# A helical minibinder against NusB

Our target was NusB, a transcription antitermination protein, from Candidatus Lambdaproteobacteria. The site was a largely helical surface mixing hydrophobic and polar side chains, and facing it were the first two helices of a 73-residue minibinder.

The target sequence: MPQLDRRQARTLAFLCQYQRQRLPGIAPAEEMLMSSTRIKPKNLEFAQNLLATVLSRQEEIDRLIQKHSSNWKQSRLLEPLNALLRVSIAELLAVEEVDDKVVFNEAIEICRAYVGEKSIKLLNGILHAVSQEVRSD

The starting binder: QSPLSQAILDLRIYLSARYSRAYEEGRPSAPRIKRRLQKVLQRMLRRANGETGGVDAEELAQIAEDEAADDDD

In silico complex, binder last:
Amino acid sequence: MPQLDRRQARTLAFLCQYQRQRLPGIAPAEEMLMSSTRIKPKNLEFAQNLLATVLSRQEEIDRLIQKHSSNWKQSRLLEPLNALLRVSIAELLAVEEVDDKVVFNEAIEICRAYVGEKSIKLLNGILHAVSQEVRSD
Amino acid sequence: QSPLSQAILDLRIYLSARYSRAYEEGRPSAPRIKRRLQKVLQRMLRRANGETGGVDAEELAQIAEDEAADDDD
């Protein structure tokens, strides 16, 4: 199933983004994570491109998160939730050929696995609002 | 957040920090820590796919216990 291969790539991107947030400057461990998976090269490149987009457009992504987080400050969001939001919004911004409903469903499954069921409603609400802003037209 | 989800994320972060330090300092423990980190990562990727046998709390606890017992040189 191509969607499951892409889910592993998105999960890897999430894990690397979370590591960057917790342990800035951990280059050997991040490089090891990217090189030690069984993910096909095309999907590994997909994960690398998501992470590069988060880095190069971080101010824009964080502004979108803050704008659509209702009354929550982004600093009050769980760190893994922030990491997942950043990677998912990077996909919405940079990978226009992927249906936003696919991005939402994939983010929900990663959230269930690694952030928590109680965060799914907030995650989904933010991603839908961001998509309406950046993909409408 | 579930206790297992937090434990898995914490274990990977712990192993990542230990690997980076051991690697940068040229410690002989670096390859062992790398193998443990690789094992945890592969299981985490399987968990997100919902695959049976992806993440096992007992196996992760054993990995963490082994790493803690192997004092970093």

Every structure and binding effect here was computed, and none should be taken as an experimental result. Mutations were always on the binder, and each variant was built from, and compared with, the running best.

## The first helix and its neighbor

We begin with Tyr23Lys, which replaced a ring resting on target Pro28. In silico, affinity was expected to stay about the same. The lysine found no steady partner, which suggested that the proline contact was dispensable.

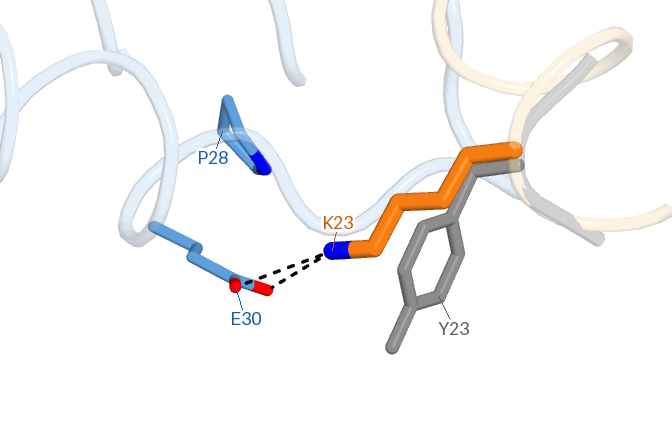
Tyr23Lys near target Pro28 and Glu30, with the old side chain gray, the new one orange and target residues blue. In every panel, a dashed line is a polar contact in that particular model; the discussion ignores those that don't recur across predictions.

Next came Tyr23Glu, Leu41Gly and Arg47His. Tyr23 had touched target Pro28, Leu41 had met target Leu33, and Arg47 had lain against target Ala113 and Tyr114, hydrogen-bonding to the Ala113 backbone. The prediction was weaker binding. His47 kept the arginine's contacts, while Glu23 and Gly41 made no lasting ones. Glycine, which strips away packing and loosens helices, was a plausible but unisolated cause.

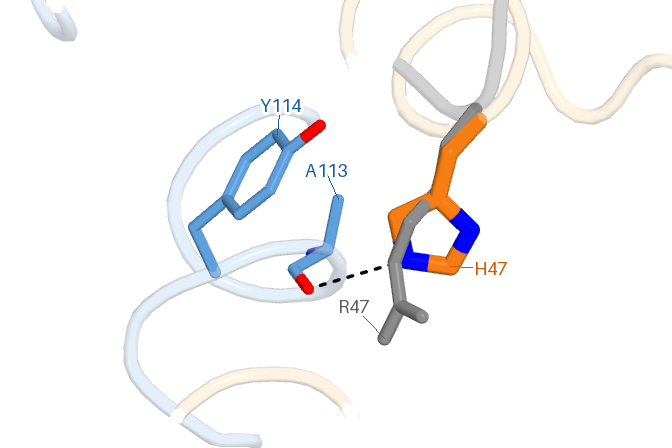
Arg47His beside target Ala113 and Tyr114.

Arg12Phe replaced an arginine that leaned on target Leu15 and hydrogen-bonded to its backbone and to target Gln19. Predicted affinity increased, and this became the running best. The ring met target Leu15, Gln19 and Leu33. An aromatic group probably suited these leucines better than a charge did, even though the hydrogen bonds went, along with binder Asp10's salt bridge to target Arg22.

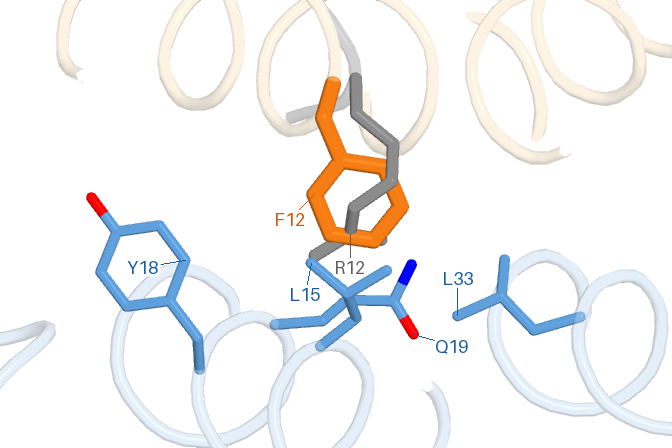
Arg12Phe among target Leu15, Tyr18, Gln19 and Leu33.

## Along the second helix

Leu41Tyr enlarged a side chain that touched target Leu33 and Thr37. The model expected essentially no change in affinity. Tyrosine reached target Leu12, Leu15 and Leu33 and hydrogen-bonded to Thr37, but binder Ser16 and Ser20 lost some packing, perhaps offsetting the gain. Leucine stayed.

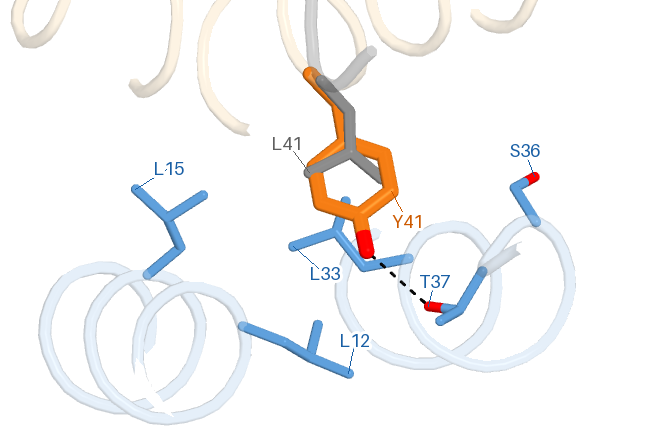
Leu41Tyr with target Leu12, Leu15, Leu33, Ser36 and Thr37.

Asn49Asp put a charge where an amide had rested against target Gln8. Computed binding matched the running best. The aspartate hydrogen-bonded to Gln8 and reached target Leu4, but a bond at this edge may have been worth little more than one to water. It was not kept.

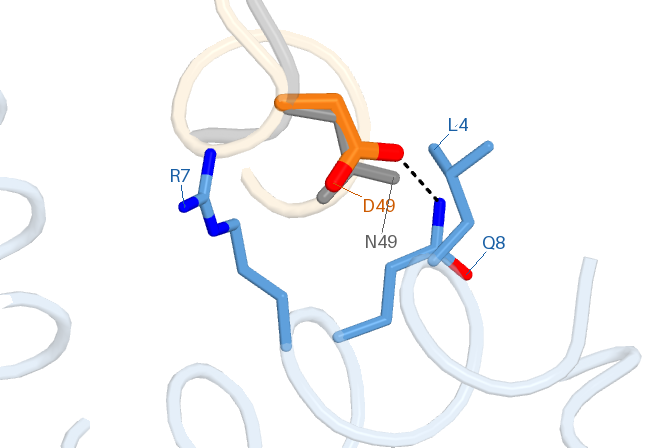
Asn49Asp near target Leu4, Arg7 and Gln8.

Leu41Val shortened the leucine lying against target Leu33 and Thr37. Affinity was again predicted to hold, and leucine remained. Valine kept only the Leu33 contact. Taken with the tyrosine, this suggested a position with some latitude in size.

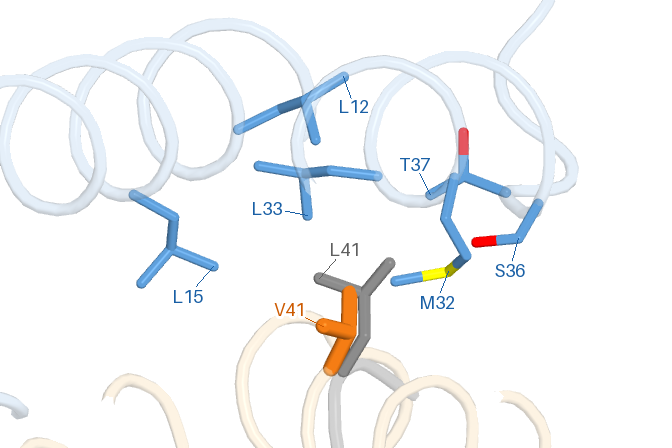
Leu41Val with target Leu12, Leu15, Met32, Leu33, Ser36 and Thr37.

## Around target Tyr114 and Tyr18

Ser2Asp and Ser5Ala came together. Ser2 had no regular partner, while Ser5 touched target Tyr114 and hydrogen-bonded to the backbone of target Ala113. The pair was predicted to strengthen binding, and both were carried forward. Asp2 formed a backbone-to-backbone hydrogen bond with target Val115, and Ala5 kept only the Tyr114 contact. Alanine favors helices and aspartate can stabilize their amino ends, so either might have helped.

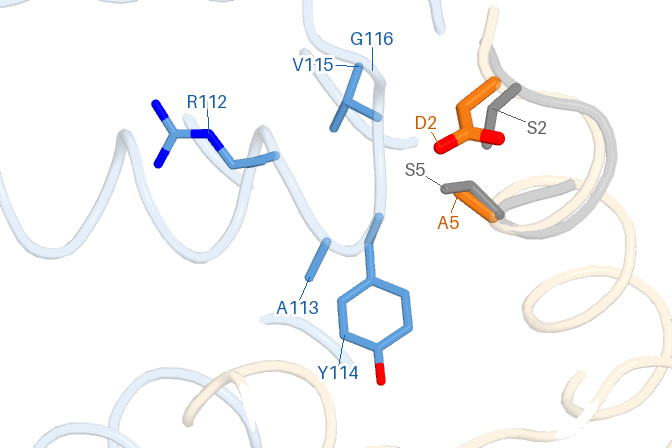
Ser5Ala and Ser2Asp beside the target stretch from Arg112 to Gly116.

The next variant combined Ala17Leu, Leu45Phe and Arg47Glu. Ala17 had touched target Leu23, Leu45 had covered target Gln8, Thr11 and Leu12, and Arg47 had held target Ala113 and Tyr114. In silico, affinity fell. Leu17 kept its partner and Phe45 added target Leu15 and Thr37, but Glu47 lost the backbone hydrogen bond and only grazed the site. A carboxylate cannot donate to a carbonyl, which may have mattered; so may binder Phe12's parting from target Leu33.

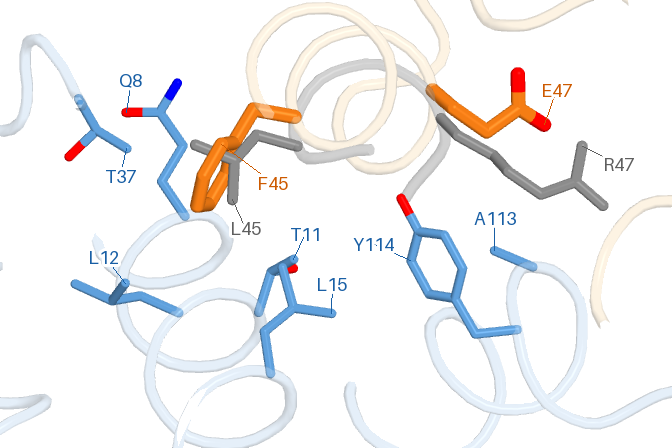
Leu45Phe and Arg47Glu with target Gln8, Thr11, Leu12, Leu15, Thr37, Ala113 and Tyr114.

Then came Leu9His, Ser16Ala and Ser20Thr. Leu9 had nestled among target Tyr18, Pro80 and Tyr114, and Ser16 had hydrogen-bonded to target Gln19. Ser20 had touched target Ile26 and Pro28 and bonded to the Ala29 backbone. Predicted binding was much weaker. His9 traded Pro80 for target Phe14 and bonded to the Tyr114 backbone, while Ala16 and Thr20 lost the serines' hydrogen bonds. Burying a polar ring in a hydrophobic pocket could have been costly, though its share was not separable.

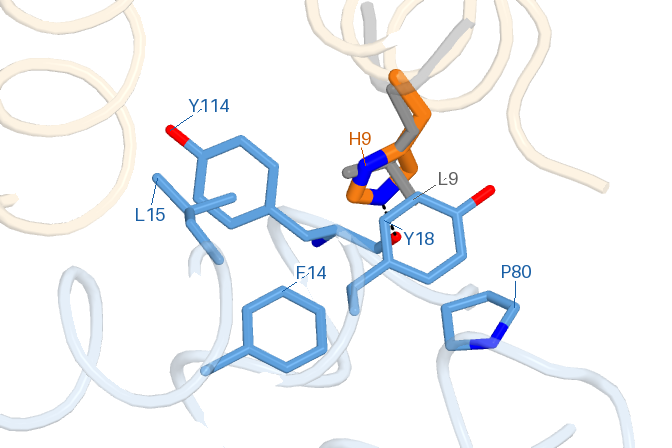
Leu9His among target Phe14, Leu15, Tyr18, Pro80 and Tyr114.

Ala5Ser and Ile13Ala changed an alanine against target Tyr114 and an isoleucine against target Tyr18, Arg22 and Leu23. Modelled affinity decreased. Ser5 regained its bond to target Ala113 and binder Asp10 its salt bridge, but Ala13 scarcely reached the target. Lost bulk at 13 was one likely explanation, and undoing the earlier change at 5 was another.

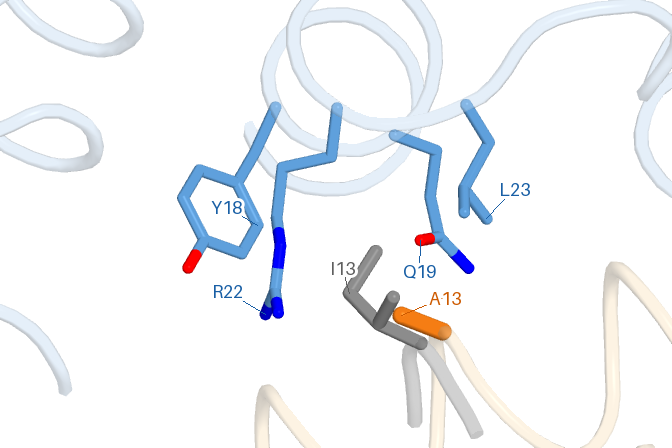
Ile13Ala facing target Tyr18, Gln19, Arg22 and Leu23.

## The rim and outlying positions

Tyr14Arg, Ser16Asn and Tyr23Arg were tried together. Tyr14 had no steady target contact, Ser16 hydrogen-bonded to target Gln19, and Tyr23 rested on target Pro28. The variant was expected to bind more tightly and became the running best. Neither arginine engaged the target, and Asn16 lay against Gln19 without the hydrogen bond. Binder Asp10's salt bridge to target Arg22 returned, but other packing was lost, so the contacts did not clearly explain the gain.

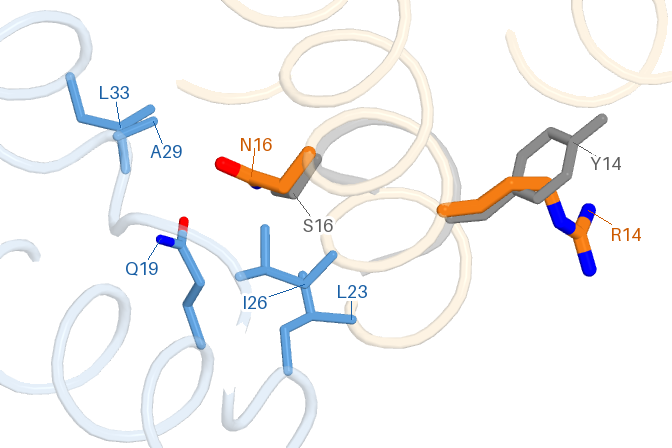
Ser16Asn and Tyr14Arg, with target Gln19, Leu23, Ile26, Ala29 and Leu33.

Ser20Ala and Glu59Ile altered a serine that now only skimmed target Ile26 and Ala27, and a third-helix glutamate with no partner. Predicted binding was about level, and neither was kept. Ala20 brushed Ile26 and Ile59 made no lasting contact, so both positions seemed peripheral.

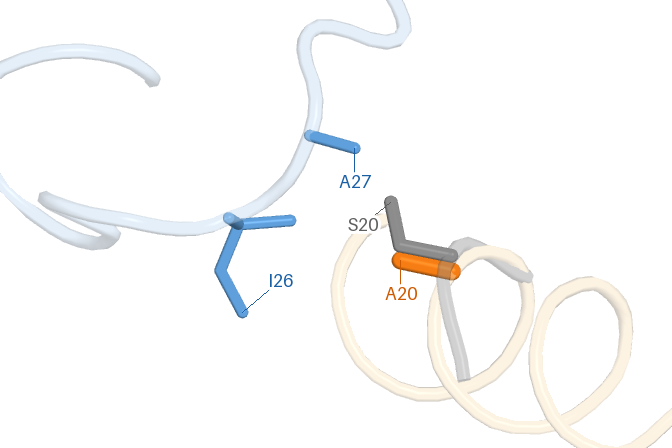
Ser20Ala near target Ile26 and Ala27.

Thr52Gly removed a loop side chain that had no hold on the target. Computed affinity matched the running best, which stayed as it was. Glycine made no contact either, and the loop apparently tolerated the added flexibility.

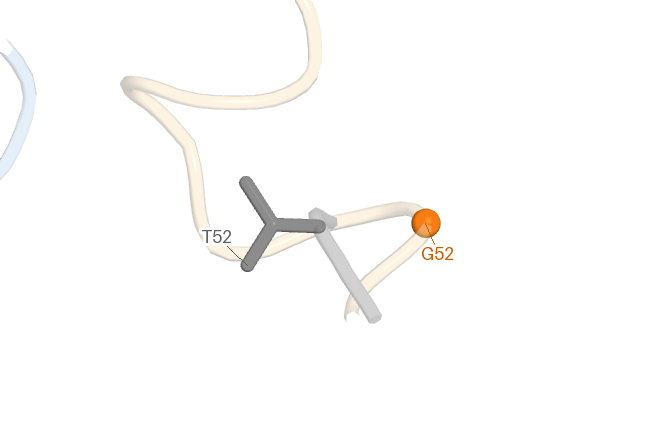
Thr52Gly, with no target residue close enough to be drawn.

## The central face and its borders

Phe12Leu replaced the ring spanning target Leu15 and Leu33. In silico, affinity dropped. The new leucine touched Leu15 but no longer Leu33. With the earlier arginine in mind, we could infer that hydrophobicity alone was insufficient here, and that reaching both target leucines mattered.

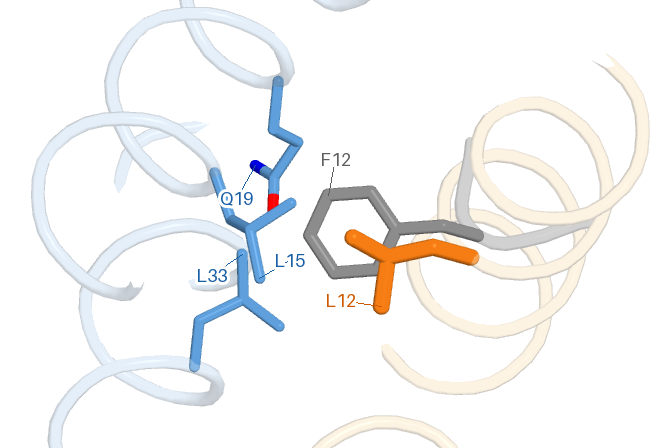
Phe12Leu with target Leu15, Gln19 and Leu33.

Arg46Asn changed a residue that only grazed target Gln8. The model expected much the same affinity, so arginine stayed. The asparagine hydrogen-bonded to Gln8, and as at position 49, a new bond to this glutamine seemed to add little.

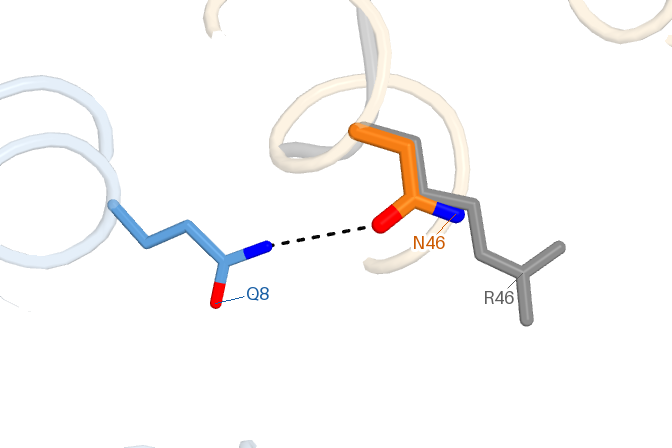
Arg46Asn beside target Gln8.

Leu9Phe, Leu41Met and Met44Pro arrived together. Leu9 had sat among target Tyr18, Pro80 and Tyr114, and Leu41 against target Leu12 and Leu33. Met44 had touched target Leu15 and Tyr114, with a backbone hydrogen bond to the latter. Predicted affinity fell sharply, and the binder shifted on the target. Phe9 left Pro80 for target Phe14 and Leu15, Met41 moved to target Met32, and Pro44 kept only its packing against Tyr114. Proline may have distorted the helix, though the larger ring at 9 could also have displaced the binder.

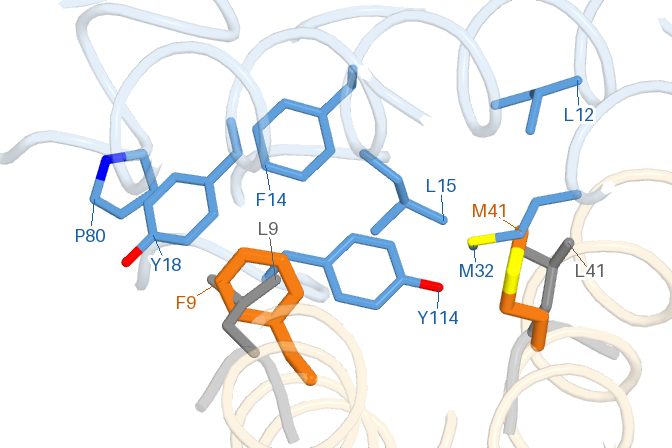
Leu9Phe and Leu41Met with target Leu12, Phe14, Leu15, Tyr18, Met32, Pro80 and Tyr114.

Ser20Ala returned, now with Glu51Asp. The serine lay at the fringe of target Ile26 and Ala27, and the loop glutamate had no partner. Modelled binding was essentially unchanged, and neither was adopted. Ala20 skimmed the same residues and Asp51 stayed free, again suggesting little role for these side chains.

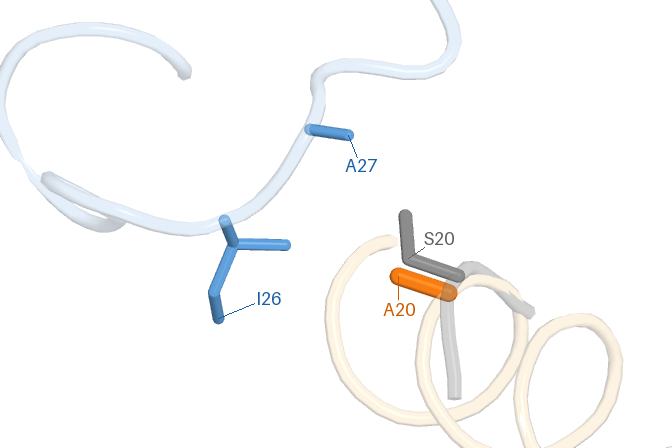
Ser20Ala alongside target Ile26 and Ala27.

Phe12Met and Met44Asn changed both residues that leaned on target Leu15; Phe12 also reached target Leu33, and Met44 target Tyr114. The prediction was a large loss of affinity. Met12 missed Leu33, as leucine had. Asn44 touched and hydrogen-bonded to Tyr114 but left Leu15, and binder Arg47 lost its bond to target Ala113. Thinner hydrophobic cover was the likely cause, with neither mutation isolated.

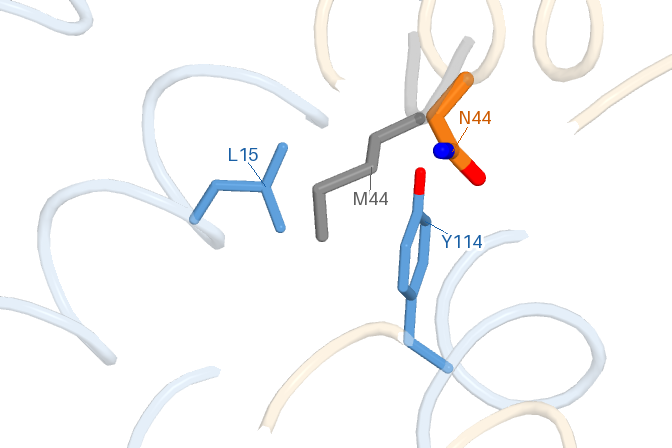
Met44Asn beside target Leu15 and Tyr114.

Ile13Thr and Gln42Ile replaced an isoleucine touching target Tyr18, Gln19, Arg22 and Leu23, and a glutamine with no steady partner. Predicted affinity matched the running best, and neither was kept. Thr13 retained Leu23 and hydrogen-bonded to Gln19, while Ile42 just brushed target Ser36. Threonine's branched shape and new bond may have made up for the lost packing.

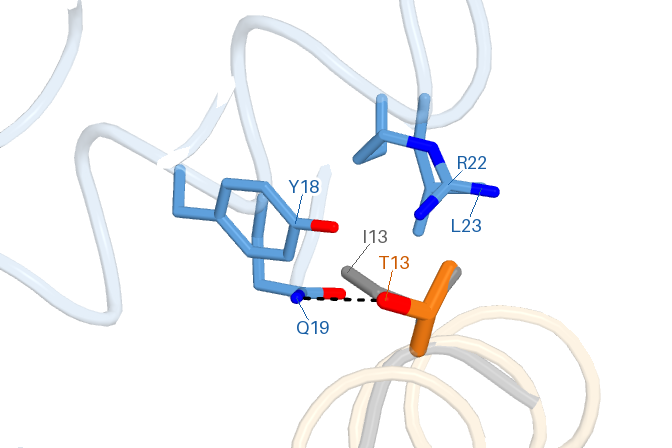
Ile13Thr with target Tyr18, Gln19, Arg22 and Leu23.

## The whole interface

The overall best carried Ser2Asp, Ser5Ala, Arg12Phe, Tyr14Arg, Ser16Asn and Tyr23Arg. It was predicted to bind far better than the start, with a confidently modelled interface.

Its sequence: QDPLAQAILDLFIRLNARYSRAREEGRPSAPRIKRRLQKVLQRMLRRANGETGGVDAEELAQIAEDEAADDDD

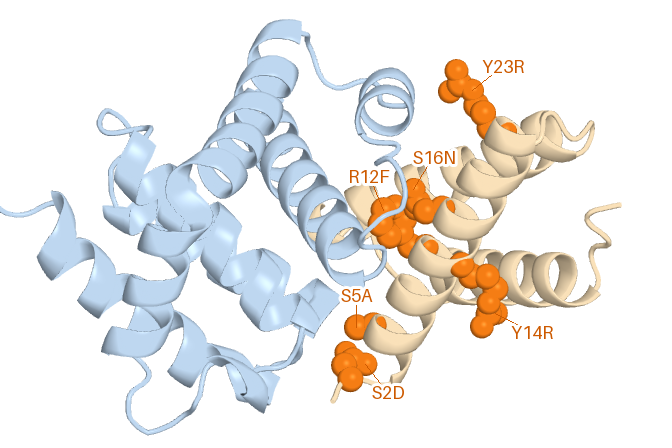
The final complex, with the target pale blue, the binder pale orange and side chains that differ from the start as orange spheres.

So what did this target want? Most clearly, the predictions favored phenylalanine at binder position 12, spanning target Leu15 and Leu33, over arginine or leucine. They also favored keeping Leu9 among target Tyr18, Pro80 and Tyr114, and Met44 against target Leu15 and Tyr114, although that evidence came only from combined mutations. With the same caveat, position 13 appeared to suit a branched side chain against target Leu23, and position 47 a hydrogen-bond donor for the target Ala113 backbone. Position 41 accepted leucine, valine or tyrosine against target Leu33. The remaining gains belonged to groups: Asp2 with Ala5, and Arg14 with Asn16 and Arg23.

The predictions argued for avoiding polar or bulkier residues at 9, proline or asparagine at 44, glycine at 41, alanine at 13 and glutamate at 47, each seen only alongside other mutations. Extra hydrogen bonds to target Gln8 brought no clear predicted benefit. What the models favored most consistently was well-fitted hydrophobic cover over the target's central leucines and tyrosines.